User: The target is the XisI protein from Cyanophyceae: METITYQQLIKDIIENYAHKHPQDNDIETQIVCDTINNHYLLLYVGWQGEKQIYGCPIHVDIKDNKFWIQRDLTEQGIASQLLESGVSKENIVLGFRSPFNRKFTDFATP

The starting antibody Fv is: VH: QVQLQESGPGLVKPSQTLSLTCSFSGFSLTDDDVSVGWIRQPSGKGLEWLAHIRVEDLKYYNPSLKSRLTISKDTSKNQVSLKITSVTAADTAVYFCARKDIMDKSIDSWGQGTLVTVSS VL: DIQMTQSTSSLSASVGDRVTITCRASQSAHLFHNWYQQKPGKAVKLLIYWADVLESGVPSRFSGSGSGTDYTLTISSLQQEDFATYFCQQHRFGILTFGQGTKLEIK

Folding the sequences together gives this model.
């Protein structure tokens, strides 16, 4: 019996995104998976000519067995990928929205 | 308050290039969580997404029209422009400028639209 | 590309009615589905995103539902200000396509 864990699911989503979106040689893609505190991030760090690049297109936490989407700058969407993978809406929190605004959704409000 | 306003030529002859400008306020394309783009609506018909542009000149086009479209921005003026080459009568529509919320994946603010007619 | 079909182009209803507007996708949209309201002389307004998430400031009489290929917008008790054209839109795969619209008219 094989069941993908929430930790492995978000790690796979981040790794697949990074693979499909290669950066210039001067920009490093950093995947941060803190499985102890459940912080999962994708970062771009580097330079584009004279401009410093520091960005975080993906930040997801796992808290109380729910996905907290803190930042999602992907065109496809992290919430959408979680739903397509069979995660139900009550296990997804739109962390980038205020607690008040979450109450008007079927997504979880912790 | 978020506002977007379209400016266009009104009338364009077939085979010419259609140029549109969107001026907006209440937000900036220096923010990485928003984008500005263009949607059009032929009379009595549905809406068709054309393109949108983000910070760092990231550009996204409707694949069926990509060869004819060019989107650009002037961040200091809060303006986004669209060019459509080789227009025909099929390009007659109301053209909307709109803001997309990248995290919500939704078009949360729209301009009033500007009519462009392609006619000899 | 996913085509969006609103089979009903015009619908007549009275104030107080429960109204449903349907939208069918040519293949599964997997909840990547939004609803918009368009009134003459006014800016287009976002109502619902992710199939059933209500946009801030939209009255609670509006709701969305559906999955796979079939999506609905419901107005539980129609108000005078709700007479408008309603568009569905999908964004699966990052490509935006819209339905043709359903005009809701006063009976």
């Amino acid at each position: 019996m094989e069941t993908i864990t929430y930790q492995q699911l978000i790690k796979d989503i981040i790794e697949n995104y990074a693979h499909k979106h290669p950066q210039d040689n001067d920009i490093e893609t950093q995947i941060v998976c803190d499985t102890i505190n459940n912080h999962y991030l994708l970062l771009y760090v580097g330079w584009q000519g004279e401009k410093q690049i520091y960005g975080c297109p993906i930040h997801v936490d796992i808290k109380d067995n729910k996905f907290w989407i803190q930042r999602d700058l992907t065109e496809q969407g992290i919430a959408s990928q979680l739903l397509e993978s069979g995660v139900s809406k009550e296990n997804i929190v739109l962390g980038f929205r205020s607690p008040f605004n979450r109450k008007f959704t079927d997504f979880a409000t912790p | 308050q978020v506002q977007l306003q379209e400016s266009g030529p009104g009338l364009v002859k077939p085979s010419q290039t259609l140029s549109l400008t969107c001026s907006f306020s209440g937000f900036s394309l220096t923010d990485d969580d928003v984008s500005v783009g263009w949607i059009r609506q032929p009379s009595g018909k549905g809406l068709e997404w054309l393109a949108h542009i983000r910070v760092e000149d990231l550009k996204y086009y409707n694949p069926s029209l990509k060869s004819r479209l060019t989107i650009s921005k002037d961040t200091s003026k809060n303006q986004v422009s669209l060019k459509i080459t080789s227009v025909t009568a099929a390009d007659t529509a109301v053209y909307f400028c709109a803001r997309k919320d990248i995290m919500d994946k939704s078009i949360d603010s729209w301009g009033q639209g500007t009519l462009v007619t392609v006619s000899s | 590309d996913i085509q969006m079909t609103q089979s009903t182009s015009s619908l007549s209803a009275s104030v107080g009615d429960r109204v449903t507007i349907t939208c069918r996708a040519s293949q599964s949209a997997h909840l990547f589905h939004n609803w918009y309201q368009q009134k003459p002389g006014k800016a287009v307004k976002l109502l619902i995103y992710w199939a059933d998430v209500l946009e801030s400031g939209v009255p609670s009489r509006f709701s969305g539902s559906g999955s796979g290929t079939d999506y609905t917008l419901t107005i539980s008790s129609l108000q005078q200000e709700d007479f408008a054209t309603y568009f569905c839109q999908q964004h699966r795969f990052g490509i935006l396509t819209f339905g043709q619209g359903t005009k809701l008219e006063i009976k």

Where does it sit on the target?

Expert: The heavy chain meets the stretch from Arg71 to Glu75, while the light chain reaches Ser80, Glu84, Arg97 and Phe107. Antibody residues carry H: for heavy or L: for light, target residues have no prefix, and numbering is sequential along each chain. All structures and binding effects here are computed, with no experimental test.

User: What do H:p.Asp32Glu and L:p.Asp52Ala do in the first trial?

Expert: The pair is predicted to strengthen binding and gives the new working design. H:Glu32 keeps the aspartate's salt bridge to Arg71 and contact with Leu73, and H:Asp33 now also pairs with Arg71. L:Ala52 gives up a salt bridge to Lys89 but removes a negative charge near Asp106. Less repulsion may help, though neither mutation is tested alone.

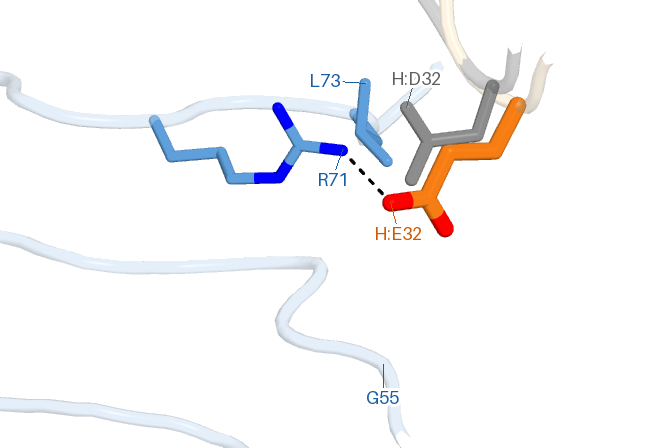
H:p.Asp32Glu beside Arg71 and Leu73, with the old side chain gray, the new one orange and target residues blue. Here and below, any dashes link polar atoms that lie close in one sampled model; the text follows the consensus of the predictions, so the two can differ.

User: What about H:p.Tyr60Ala, H:p.Ile102Leu, L:p.Leu31Trp and L:p.Tyr49Thr together?

Expert: This variant is predicted to bind more weakly and is dropped. H:Tyr60's contact with Glu75 disappears, as does L:Tyr49's hydrogen bond to Arg97. H:Leu102 still meets Leu73, and L:Trp31 reaches beyond Phe107 to Lys89, Thr105 and Asp106. Losing the tyrosines may outweigh that extra coverage.

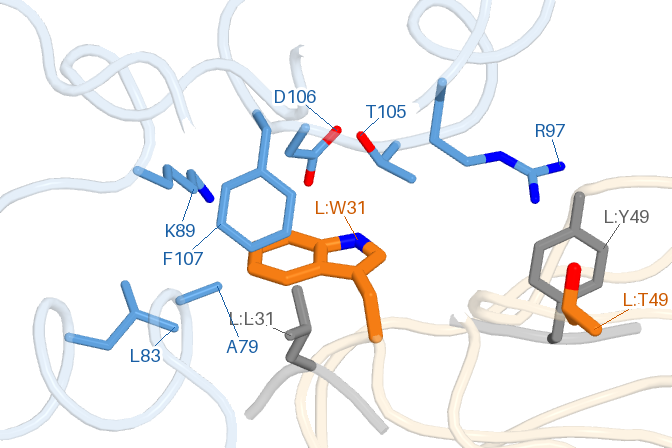
L:p.Leu31Trp and L:p.Tyr49Thr with Lys89, Arg97 and Phe107.

User: And H:p.Met103Gln?

Expert: Predicted binding is about the same, so the working design stands. Methionine lies against Arg71, Asp72, Leu73 and Phe96. Glutamine keeps the Leu73 and Phe96 contacts and hydrogen-bonds to the Asp72 backbone, apparently an even trade.

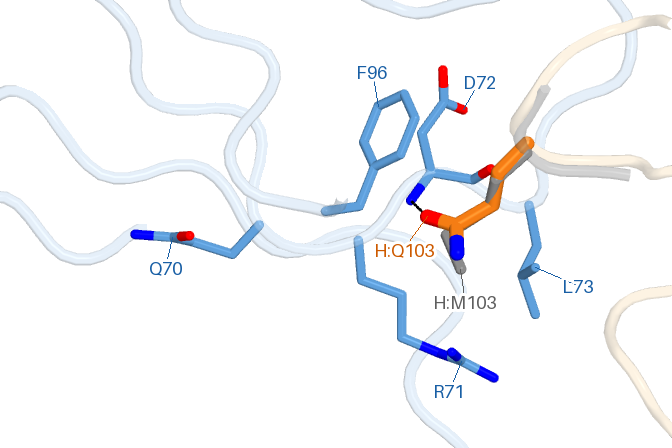
H:p.Met103Gln among Arg71, Asp72, Leu73 and Phe96.

User: How does H:p.Glu56Asn fare?

Expert: It makes little difference to predicted binding and is not kept. In the working design, the glutamate only grazes Gln48 and Ile53, and asparagine merely brushes Gln23, so little seems to be at stake.

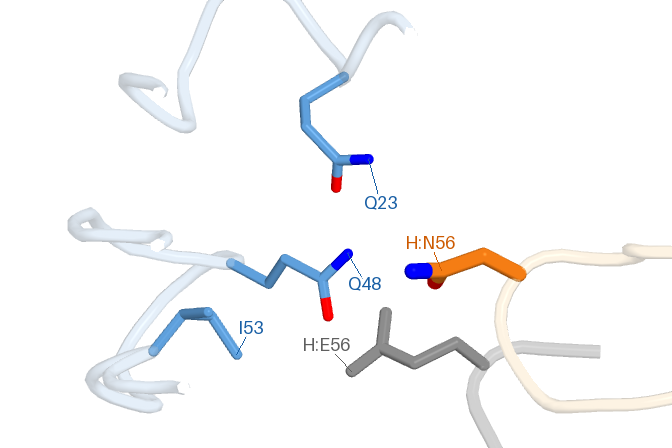
H:p.Glu56Asn with Gln23, Gln48 and Ile53.

User: What happens with H:p.Asp104Ser and L:p.Trp50Tyr?

Expert: They are predicted to weaken binding and are set aside. Short, neutral serine cannot replace H:Asp104's salt bridge to Arg97, whereas L:Tyr50 touches Leu94 and Phe96 as tryptophan does. The lost charge pair is the likelier cause, though the trial does not isolate it.

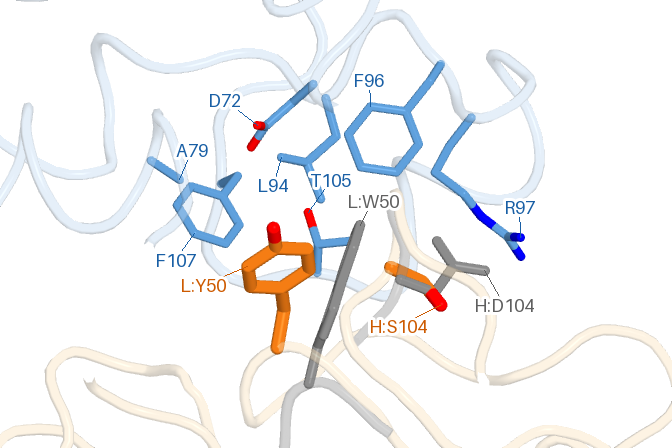
L:p.Trp50Tyr and H:p.Asp104Ser with Leu94, Phe96 and Arg97.

User: And H:p.Ile102Leu with L:p.Phe32Tyr?

Expert: Binding is predicted to stay roughly level, and neither is retained. Leucine rests against Leu73 just as isoleucine does. L:Tyr32 preserves the ring's contacts with Gly77 and Ser80 and adds a hydrogen bond to the Ser80 backbone. Such a bond may only repay the cost of taking a hydroxyl out of water.

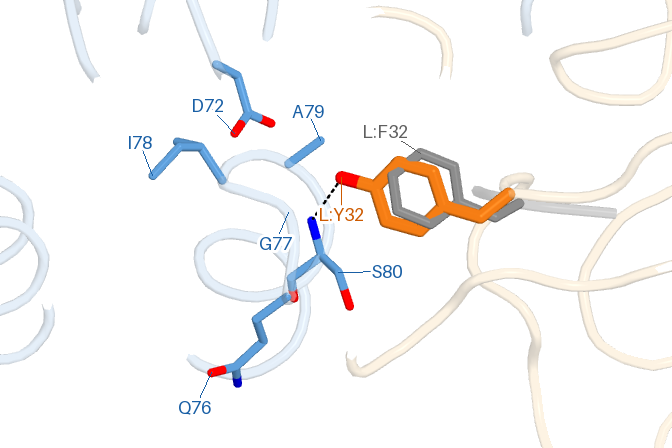
L:p.Phe32Tyr beside Gly77 and Ser80.

User: What does H:p.Arg54His do?

Expert: It is predicted to weaken binding greatly, so arginine stays. H:Arg54 both hydrogen-bonds to the Leu73 backbone and forms a salt bridge with Glu75. Histidine makes no lasting contact, probably because it is shorter and mostly uncharged.

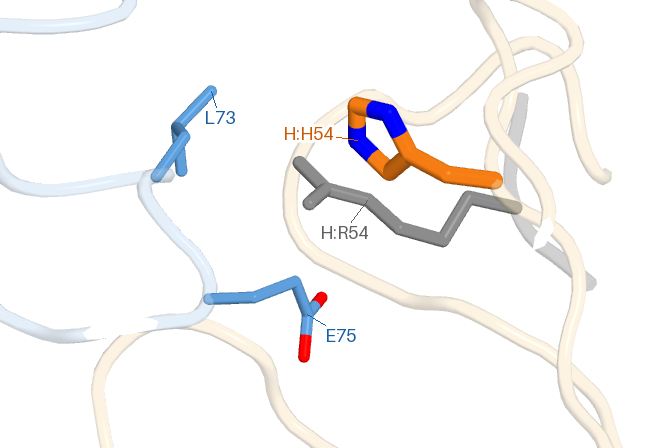
H:p.Arg54His with Leu73 and Glu75.

User: How about H:p.Val55Trp?

Expert: This variant is predicted to bind more tightly and becomes the working design. Valine has no consistent contact with the target, whereas the larger indole reaches Ile53. Covering that hydrophobic side chain plausibly explains the gain.

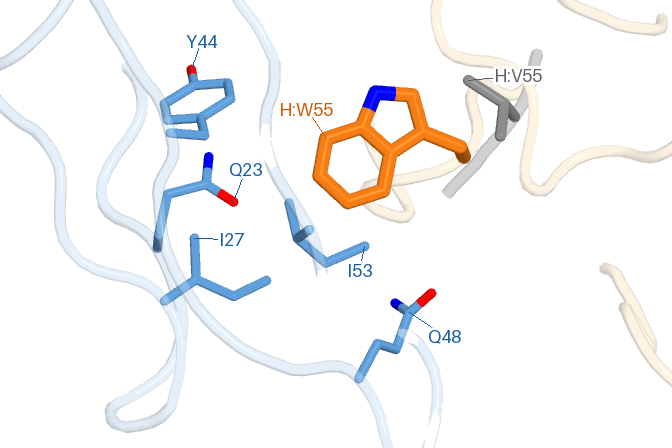
H:p.Val55Trp with Ile27, Tyr44 and Ile53.

User: What comes of H:p.Trp55Tyr, H:p.Lys105Asn, L:p.Leu31Arg and L:p.Arg92Lys?

Expert: Together they are predicted to weaken binding, and none is kept. H:Tyr55 loses Ile53, H:Asn105 loses lysine's hydrogen bond to the Thr74 backbone, and L:Lys92 loses arginine's salt bridge to Glu84. L:Arg31 trades contact with Phe107 for a hydrogen bond to the Phe104 backbone. Any of these losses could contribute.

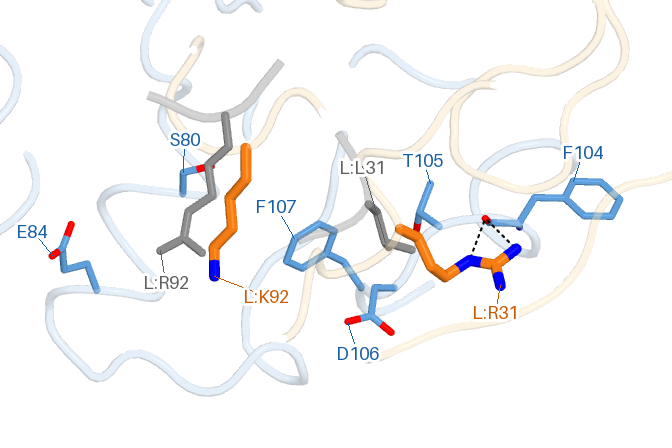
L:p.Leu31Arg and L:p.Arg92Lys with Glu84, Phe104 and Asp106.

User: And H:p.Met103Gln, L:p.His30Tyr, L:p.Arg92Tyr and L:p.Phe93Ser?

Expert: The combination is predicted to strengthen binding, and all four enter the working design. H:Gln103 again bonds to the Asp72 backbone. L:Tyr30 keeps histidine's Leu83 contact but meets Ser80 in place of Glu84, L:Tyr92 gives up the Glu84 salt bridge, and L:Ser93 settles against Gln76, which phenylalanine only skims. H:Lys105 and L:His91 also gain contact with Glu75. Since the glutamine alone is neutral in the earlier trial, the light-chain mutations probably contribute, but their shares are unknown.

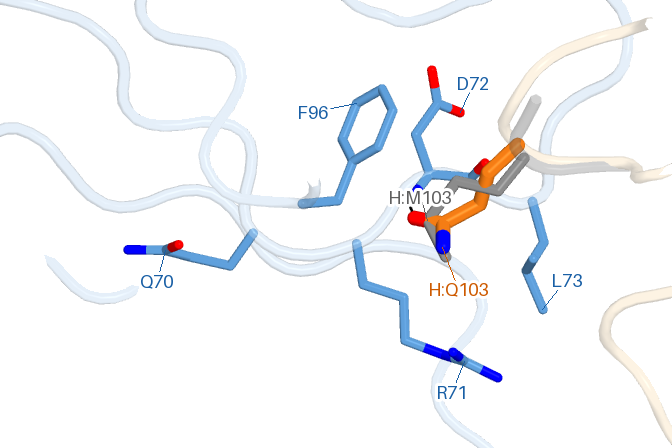
H:p.Met103Gln with Asp72, Leu73 and Phe96.

User: What is the effect of H:p.Glu32Gln?

Expert: The variant is predicted to bind more tightly, and the mutation is carried forward. Glutamate forms a salt bridge with Arg71 and leans on Leu73, while glutamine only brushes Leu73 and the run from Ile53 to Cys56. These contacts do not explain the gain. Possibly, with H:Asp33 pairing with Arg71, a second acid is unnecessary and costly to bury.

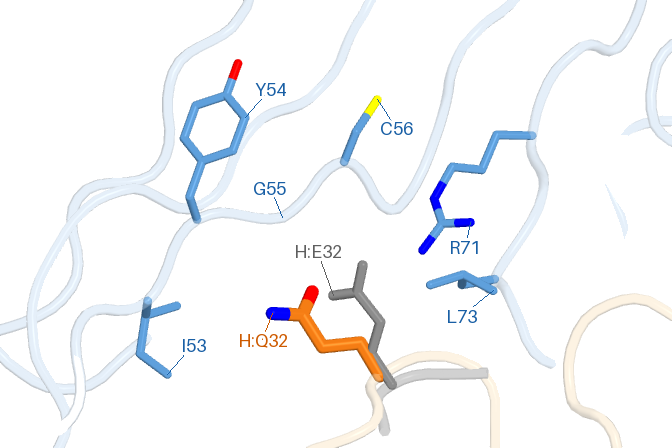
H:p.Glu32Gln with Ile53, Tyr54, Arg71 and Leu73.

User: What about H:p.Arg54Asn, H:p.Trp55Val, H:p.Ile102Arg and L:p.Leu31Glu?

Expert: This set is predicted to weaken binding, leaving the working design unchanged. H:Asn54 loses the links to Leu73 and Glu75, and H:Val55 leaves the patch of Ile27, Tyr44 and Ile53 that tryptophan now covers. H:Arg102 adds a hydrogen bond to the Leu73 backbone, apparently too little to compensate, while L:Glu31 still touches Phe107.

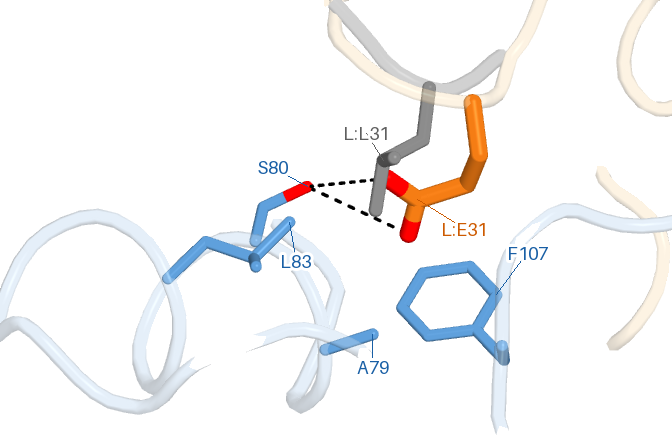
L:p.Leu31Glu with Leu83 and Phe107.

User: How does H:p.Ser35Arg turn out?

Expert: It is predicted to weaken binding sharply and is discarded. Serine makes no regular contact with the target, and arginine gains a salt bridge to Glu75, so the contacts alone do not account for the result. H:Arg54 and H:Lys100 already pair with Glu75, and another bulky cation may crowd or repel them.

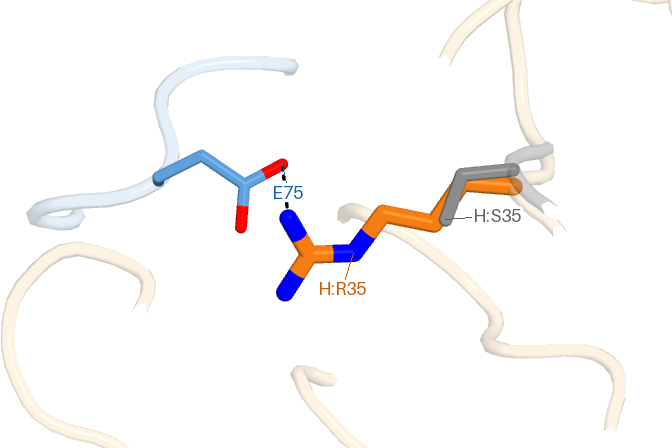
H:p.Ser35Arg beside Glu75.

User: And L:p.Val53Phe?

Expert: Predicted binding hardly moves, so valine remains. Valine touches Asn101, and phenylalanine extends to Arg97, Phe104 and Thr105 as well. This partly polar surface may offer a larger hydrophobic ring little reward.

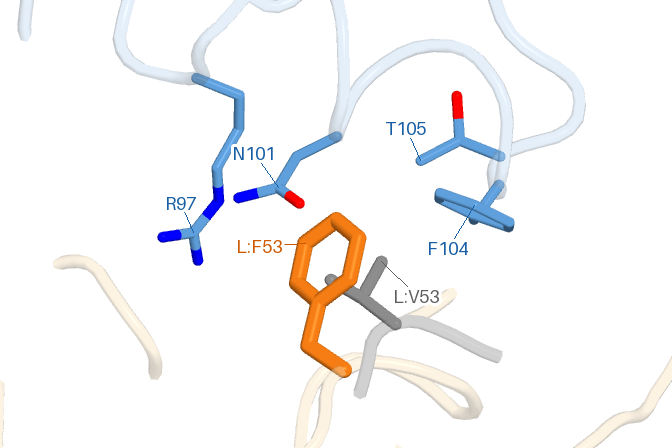
L:p.Val53Phe among Arg97, Asn101, Phe104 and Thr105.

User: What does H:p.Arg54Tyr do?

Expert: This variant is predicted to bind far more weakly and is not adopted. Tyrosine only grazes Leu73 and Glu75, losing arginine's hydrogen bond and salt bridge, and H:Trp55 loses contact with Tyr44. As with histidine, a ring seems a poor substitute for a long, charged hydrogen-bond donor.

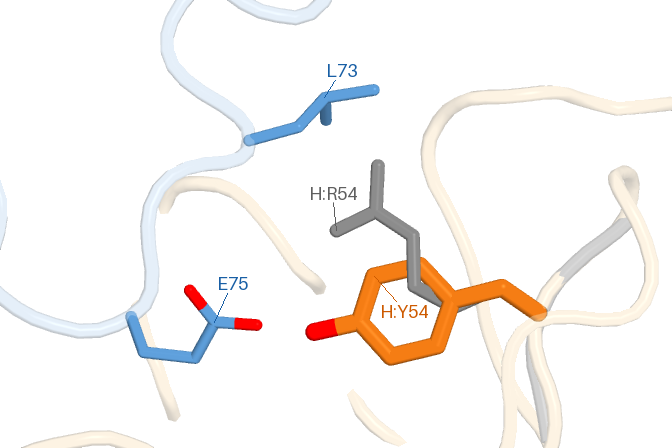
H:p.Arg54Tyr with Leu73 and Glu75, the old binder overlaid on the new pose.

User: Which design is best overall?

Expert: It is the working design after H:p.Glu32Gln: VH: QVQLQESGPGLVKPSQTLSLTCSFSGFSLTDQDVSVGWIRQPSGKGLEWLAHIRWEDLKYYNPSLKSRLTISKDTSKNQVSLKITSVTAADTAVYFCARKDIQDKSIDSWGQGTLVTVSS VL: DIQMTQSTSSLSASVGDRVTITCRASQSAYLFHNWYQQKPGKAVKLLIYWAAVLESGVPSRFSGSGSGTDYTLTISSLQQEDFATYFCQQHYSGILTFGQGTKLEIK

It is predicted to bind far more tightly than the start, with a confidently modeled interface. Its net mutations are H:p.Asp32Gln, H:p.Val55Trp, H:p.Met103Gln, L:p.His30Tyr, L:p.Asp52Ala, L:p.Arg92Tyr and L:p.Phe93Ser.

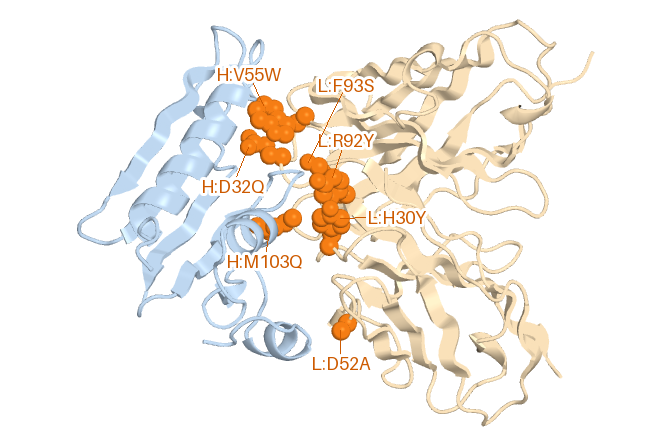
The final complex, with the target pale blue, the antibody pale orange and side chains that differ from the start as orange spheres.

User: What does this target want from a binder?

Expert: The predictions favor a polar grip on the stretch from Arg71 to Glu75. H:Arg54 has the clearest support, since every variant replacing it fares worse. Around it, H:Asp33 and H:Lys100 supply complementary charges, H:Gln103 and H:Lys105 hydrogen-bond to the backbone, and aliphatic H:Ile102 covers Leu73. Neutral H:Gln32 is preferred to glutamate.

On the flanks, the models favor a large aromatic, H:Trp55, over Ile27, Tyr44 and Ile53. They also favor keeping H:Asp104 and L:Tyr49 on Arg97, H:Tyr60 on Glu75 and L:Trp50 against Leu94 and Phe96, though that evidence comes from combined mutations.

They argue against replacing H:Arg54, shrinking H:Trp55 or putting arginine in place of H:Ser35. Extra contacts alone, as with L:Tyr32 or L:Phe53, need not strengthen predicted binding.